Designing a minibinder against a class I SAM-dependent methyltransferase

The target is a class I SAM-dependent methyltransferase from Oceanospirillales, or possibly one domain of it. Its binding site combines an exposed strand edge, the face of a neighboring helix and nearby loops. All structures and binding outcomes here are computed, and none has been tested experimentally.

Target sequence: MKENYRNQLVSRLPHHSVGVEVGVHKGEFSEFLLNSLRPKQLHLIDPWRYEPSAQYDQSWYGGMAEGQAELDERFESVQAKFQKEMAAEIVVIHRMDSASALESFENESLDWVYIDGNHLYEFVLKDLNASLDKVKKGGIISGDDYQPGGWWDGGVIKAVDEFCEKFSLRKEIIGNQFLIYL

Starting binder, 93 residues: MKLIEKLIEKIFEEIFNDMELELLKNGGLKVKKDGQVVPYYSIKDFLRYQFNVQIRKEKIKDKKEKKELRKLFLEQLEEVTEIVKEYVEEKKQ

The two are predicted to dock like this:
Amino acid sequence: MKENYRNQLVSRLPHHSVGVEVGVHKGEFSEFLLNSLRPKQLHLIDPWRYEPSAQYDQSWYGGMAEGQAELDERFESVQAKFQKEMAAEIVVIHRMDSASALESFENESLDWVYIDGNHLYEFVLKDLNASLDKVKKGGIISGDDYQPGGWWDGGVIKAVDEFCEKFSLRKEIIGNQFLIYL
Amino acid sequence: MKLIEKLIEKIFEEIFNDMELELLKNGGLKVKKDGQVVPYYSIKDFLRYQFNVQIRKEKIKDKKEKKELRKLFLEQLEEVTEIVKEYVEEKKQ
């Protein structure tokens, strides 16, 4: 069911565009985006980091160090998956937190963003605000998990609804996927 | 030489011989290797990754040994970071 909603979301996005995916994981949705939209450039943003950067040393000292090694190998697997597209500068991988990477774009240089990083209210709102000036007028800010949830306590819904109200933006909800039209 | 010194030396050899590095204004590090460019959050994040690469290349599998080597690396991380930062700044000229 979630994959069906994602397919519908992707059908709303422009082809031959400049897009950003926040939260890449194993690169499976990234591959779908690439094949479906044939973007001019697809930016993939993920730190592949087991803990937030402020606590990185603690995770490294403890048993979490083996989890980081697995994430390092996942990052390498995603690099290998897109080797040709990276050489052609169609795919750009950013191994950093989303706010830092989004801030690096020129204003109004992006056609769309897909947010699938940390689902807590504060992090979703931060990604939304960071995307606002980077996405072109007429572009799309979109993302995952617009639904009630246990551990994120509806943080995506709250952030998206407040953001859209604050800036008087139209949103479309497809199952648990959101699209915000600029 | 001690194993930790060997691992750090290998990191420097790969940086100096196989990579092009650029400091970003936000404190991040842009790394080019084998025709691919990846920006990293920081020099320290990049170095922690390179250390894990060297642990894997040396086939060090014992959890207790890896934990001790990571501790030794982290104790030197500030110094290693400054060496890389100075290197990148000198190459920019």

At the start, binder P39 and Y41 form backbone hydrogen bonds with target R95, pairing the binder's third strand with the target's strand. The binder's second helix meets target R49 and the helix carrying D72, F75 and E76, while its third helix lies against target W60, Y61 and E66. Each variant is made from, and compared with, the best design so far, called the template.

Q: What does Q36M do in the binder's third strand?

A: The variant is predicted to bind better and becomes the template. Binder Q36 rests against target M86, whereas M36 reaches both M86 and Q83. Elsewhere, binder R48 loses contact with target W60. A flexible, nonpolar side chain probably suits the target's methionine better than a polar amide does.

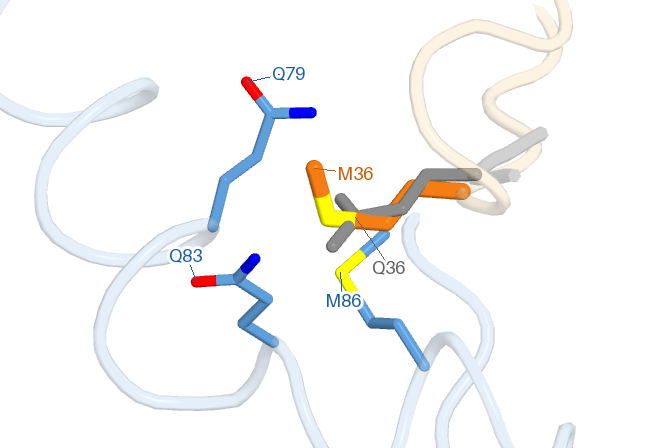
Q36M beside target Q79, Q83 and M86, with the old side chain gray, the new one orange and target residues blue. Each close-up shows one of several predicted models, with close polar atoms joined by dashes; the text follows the consensus of the predictions, so the two can differ.

Q: How do Y49M and K66R fare together?

A: This pair is predicted to bind far worse, with no reliable placement on the target. In the template, Y49 on the second helix lies against target D72, F75, E76 and R95 and hydrogen-bonds to E76. K66 on the third helix forms a salt bridge with target E66. Arginine keeps that positive charge, while methionine lacks tyrosine's ring and hydroxyl, so Y49M is the likelier cause, though neither is tested alone.

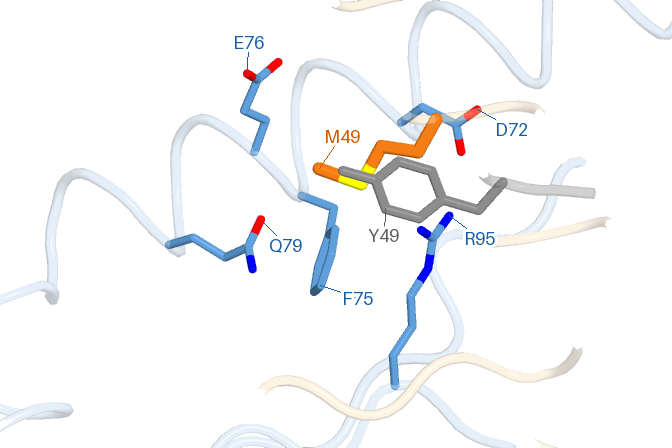
Y49M with target D72, F75, E76, Q79 and R95.

Q: What follows from V38A in the third strand and R70L in the third helix?

A: Predicted binding is far worse, and no trustworthy complex emerges. Binder V38 normally touches target F75, and binder R70 contacts target A65 and pairs with E66. Alanine may leave a hydrophobic gap, and leucine cannot form a salt bridge. Either loss could matter.

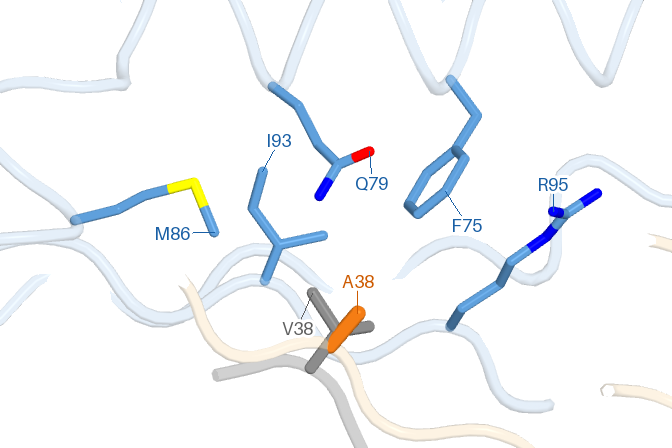
V38A with target F75, Q79, M86, I93 and R95.

Q: What happens with two asparagines, M36N and Y49N?

A: The variant is predicted to bind much worse and cannot be positioned with confidence. Binder M36 packs against target Q83 and M86, and binder Y49 spans the target's helix and strand. Short, polar asparagine seems a poor replacement for either, but their effects cannot be separated.

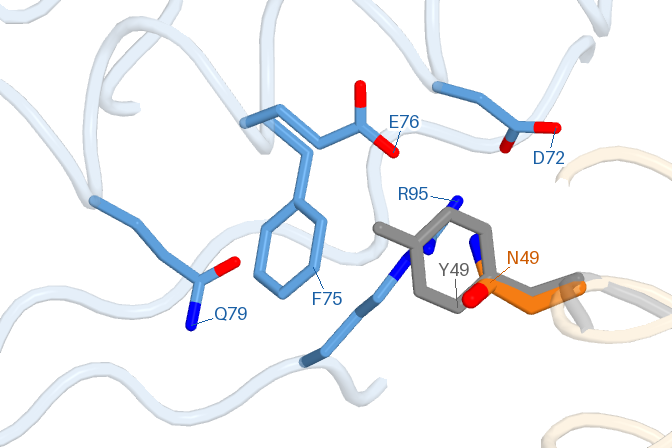
Y49N with target D72, F75, E76, Q79 and R95.

Q: How does the binder respond to V37W and L74V?

A: It is predicted to bind far worse, leaving its orientation unresolved. V37 in the third strand only grazes target M86 and I93, and L74 in the third helix has no consistent target contact in this template. These contacts do not explain the result, although the changes in size might disturb the binder's own fold.

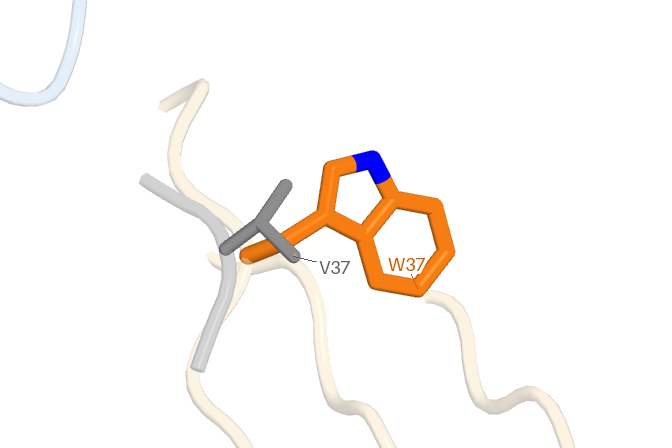
The binder substitution V37W.

Q: What about Q50M in the second helix with E86K in the third?

A: Predicted binding is about the same, so the template stays. Neither position steadily touches the target before or after. Elsewhere, binder Y40 gains contact with target F75, and binder R48 and R70 with target W60, without evident benefit.

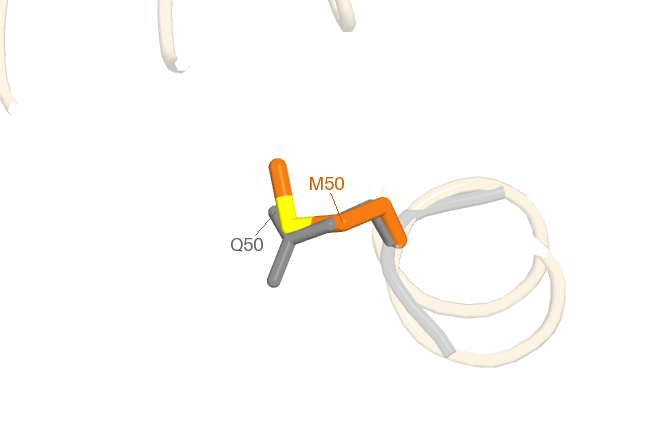
The binder substitution Q50M.

Q: What is the effect of Y41R with D45Y?

A: The design is predicted to bind far worse, with no dependable docking arrangement. Y41, in the loop after the third strand, bonds through its backbone to target R95 and lies against M96, D97 and S100. D45, in the second helix, forms a salt bridge with target R49. Loss of the ring at 41, the negative charge at 45, or both may be responsible.

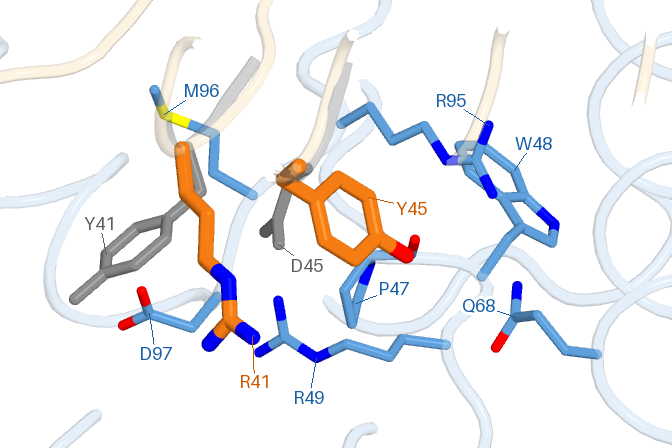
Y41R and D45Y with target residues including R49, R95, M96 and D97.

Q: What do two glutamines, E14Q and G28Q, do?

A: This variant is predicted to bind far better, and both substitutions enter the template. Position 14, in the first helix, has no steady target contact in either form. G28, in the second strand, has none either, but Q28 packs against target M96 and hydrogen-bonds to the backbone of S100. Binder L74 also gains contact with target W60, while binder Y41 loses target D97. Glutamine's reach and amide at 28 plausibly explain the gain, although a contribution from E14Q cannot be excluded.

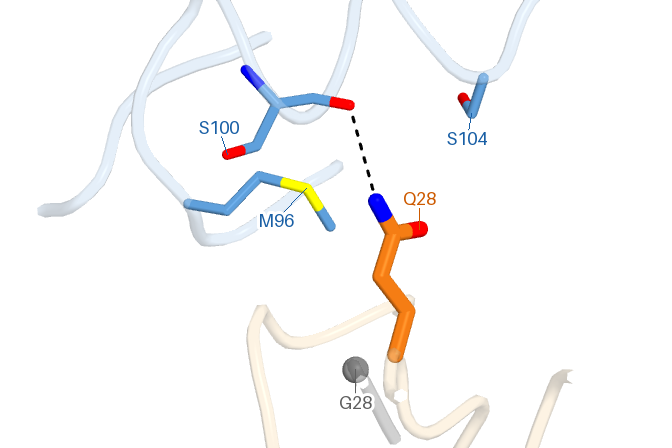
G28Q with target M96, S100 and S104.

Q: How does M36T fare?

A: With threonine here, the design is predicted to bind far worse and has no convincing placement. Short, branched threonine probably cannot reach target Q83 and M86 as methionine does. The original glutamine is also longer and reaches M86, which suggests that length matters along with nonpolar character.

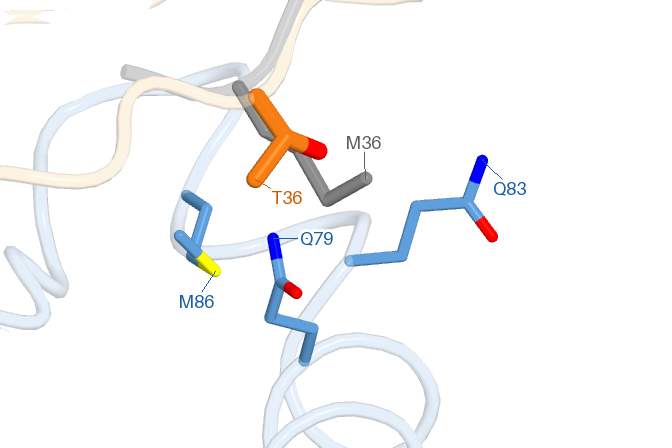
M36T with target Q79, Q83 and M86.

Q: What happens with Y41K?

A: Binding is predicted to be far worse, and the complex is too uncertain to read contacts from. In the template, Y41 touches target S100 and shares a backbone hydrogen bond with R95. In this setting, the ring may help steady the end of the paired strand in a way that flexible lysine does not.

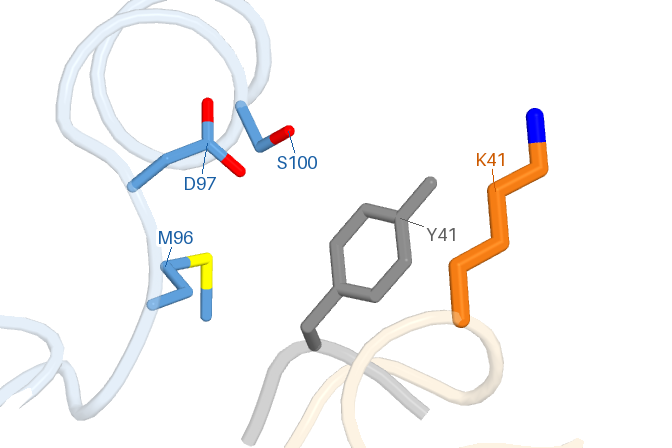
Y41K with target M96, D97 and S100.

Q: What comes of K66E and R70V, both in the third helix?

A: The variant is predicted to bind about as well as the template and is not kept. Position 66 loses its salt bridge with target E66, position 70 shifts its contact from target A65 to M64, and binder R56 gains a salt bridge with target D72. The original side chains appear replaceable here, pointing toward Y49M and V38A as the costly members of their earlier pairs.

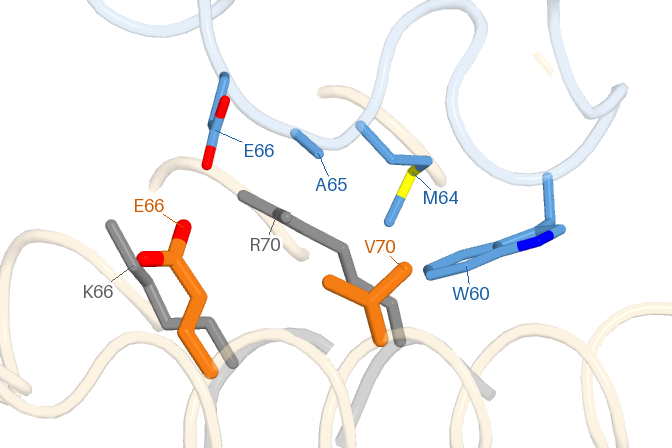
K66E and R70V with target W60, M64, A65 and E66.

Q: How do P39W and Y41K behave together?

A: The pair is predicted to bind better, and both are carried forward. Like P39, binder W39 touches target H94 and forms a backbone hydrogen bond with R95, but it also bonds to the backbone of I93. Tryptophan has the backbone NH that proline lacks, which probably allows this longer strand pairing. Binder K41 gives up the backbone bond to target R95, packs against M96 and S100, and forms a salt bridge with D97. Binder V38 gains contact with target I93, while binder L74 leaves target W60.

Y41K alone is predicted to bind far worse on the same template, so lysine's effect depends on position 39. Firmer strand pairing may hold it where its charge is useful. P39W is not tested alone, so whether lysine adds to the gain is unknown.

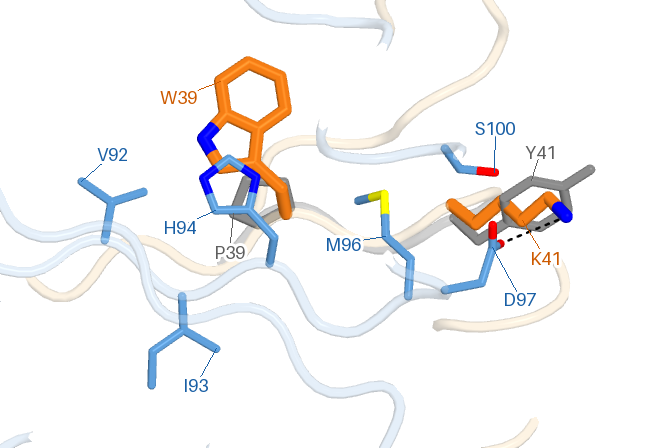
P39W and Y41K with target V92, I93, H94, M96, D97 and S100.

Q: What does R56W do in the second helix?

A: The variant is predicted to bind worse. Binder R56 forms a salt bridge with target E76, whereas W56 only brushes E73, and binder Y49 also loses its packing against target E76. This acidic face seems to suit a positive charge better than a large neutral ring.

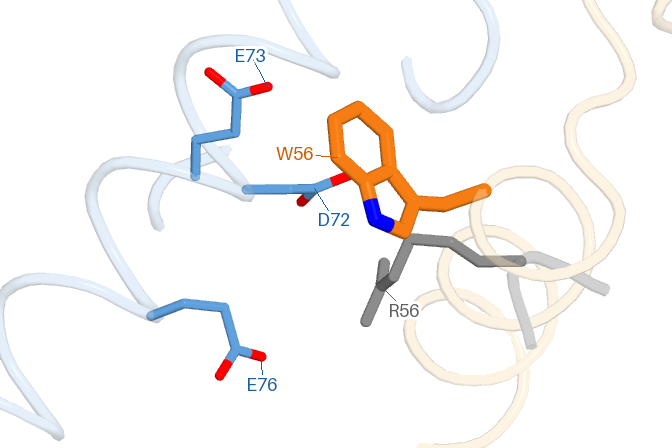
R56W with target D72, E73 and E76.

Q: What about D45F in the same helix?

A: Predicted binding is far worse, with no well-defined complex. Phenylalanine cannot replace the salt bridge from binder D45 to target R49, and its bulk may also interfere. This suggests that the similar D45Y could have been enough to spoil its earlier variant.

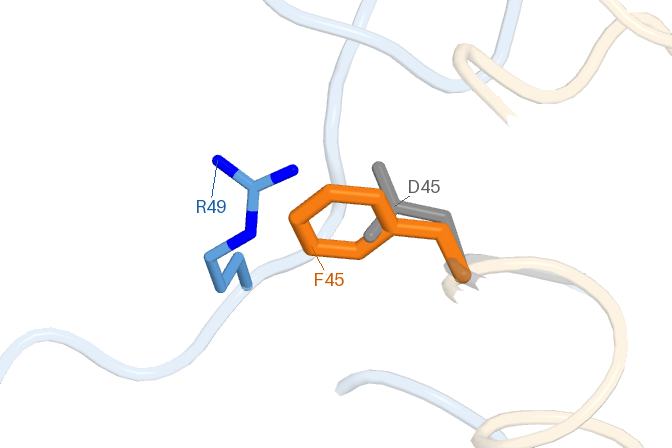
D45F with target R49.

Q: How do E20G and L72E affect the design?

A: Predicted binding is essentially unchanged, and the template stays. Position 20 in the first strand and position 72 in the third helix make no lasting target contact before or after, which probably explains their tolerance.

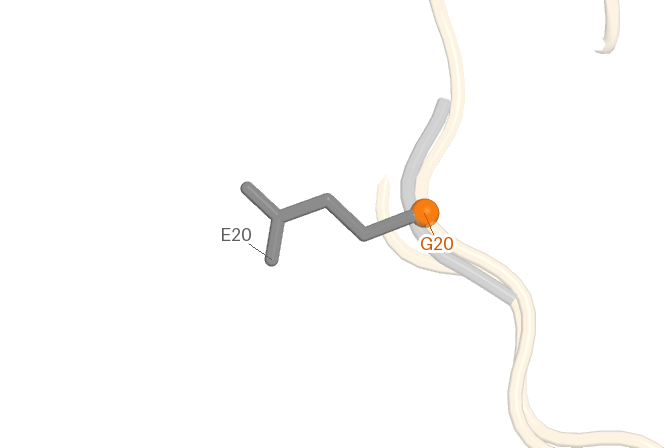
The binder substitution E20G.

Q: What results from Q28A with Y40D?

A: This variant is predicted to bind far worse and finds no reliable position. Alanine removes the amide and reach that binder Q28 uses at target S100 and M96. Aspartate replaces the ring that binder Y40 lays against target R95, and an opposite charge does not guarantee a salt bridge with that arginine. Either substitution, or both, may account for the loss.

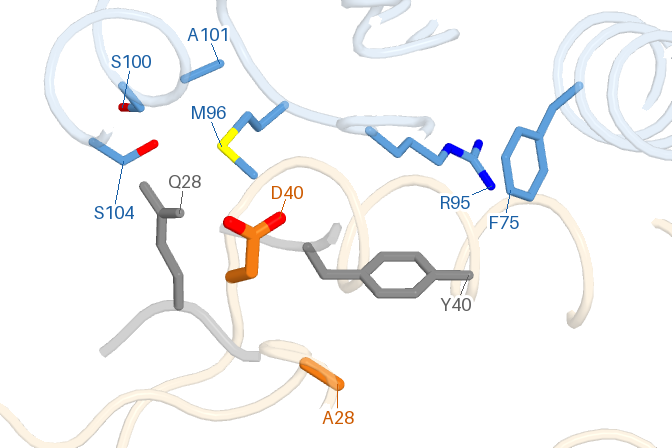
Q28A and Y40D with target residues including F75, R95, M96 and S100.

Q: What does the charge reversal E90K do?

A: The variant is predicted to bind about the same and is not adopted. Near the end of the third helix, neither glutamate nor lysine holds a contact with the target.

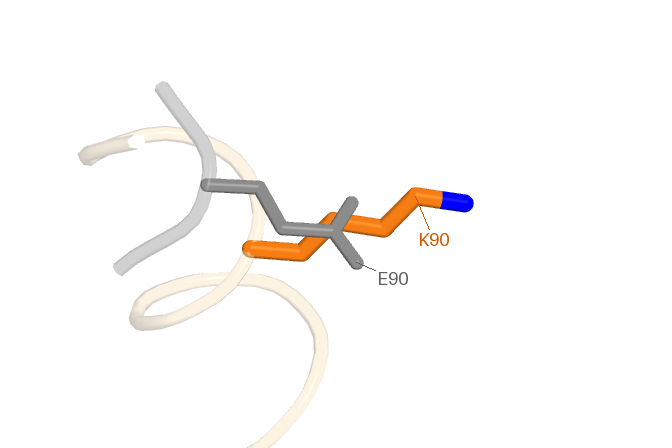
The binder substitution E90K.

The best design carries E14Q, G28Q, Q36M, P39W and Y41K. It is predicted to bind far better than the starting binder, and its interface is modeled with confidence.

Final sequence: MKLIEKLIEKIFEQIFNDMELELLKNGQLKVKKDGMVVWYKSIKDFLRYQFNVQIRKEKIKDKKEKKELRKLFLEQLEEVTEIVKEYVEEKKQ

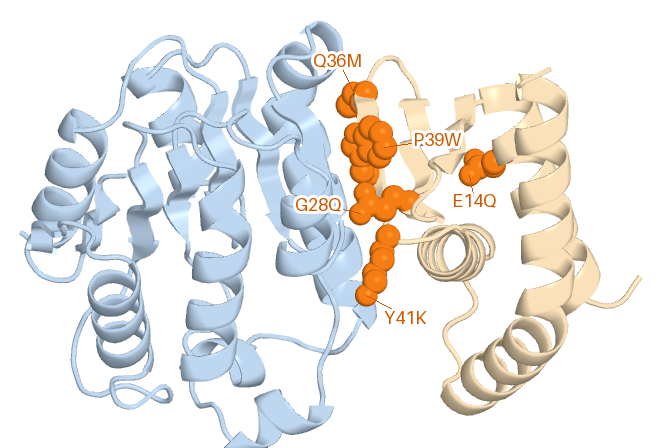
The final complex, with the target pale blue, the binder pale orange and side chains that differ from the start as orange spheres.

The predictions favor a binder that pairs a strand with the backbone of target I93 and R95, with W39 supplying a backbone NH and packing against target H94. Along that strand, they favor long, nonpolar M36 against target Q83 and M86, and retain hydrophobic V38 against F75 and I93 and aromatic Y40 against R95. Near target M96 and S100, they favor a hydrogen-bonding glutamine at binder position 28, introduced together with Q14. Binder position 41 can pair a lysine with target D97 when W39 accompanies it.

On the binder's second helix, the favored pattern is acidic D45 opposite target R49, basic R56 opposite target E76, polar N52 bonding to target D72, and the ring and hydroxyl of Y49 at target F75 and E76. The evidence for binder positions 28, 38, 40 and 49 comes from paired substitutions, and N52 is never varied. The third helix makes no steady contact in the final interface. The predictions argue against short polar residues at 36, aromatic replacements for the charges at 45 and 56, loss of the tyrosines at 40 and 49, and lysine at 41 while proline remains at 39.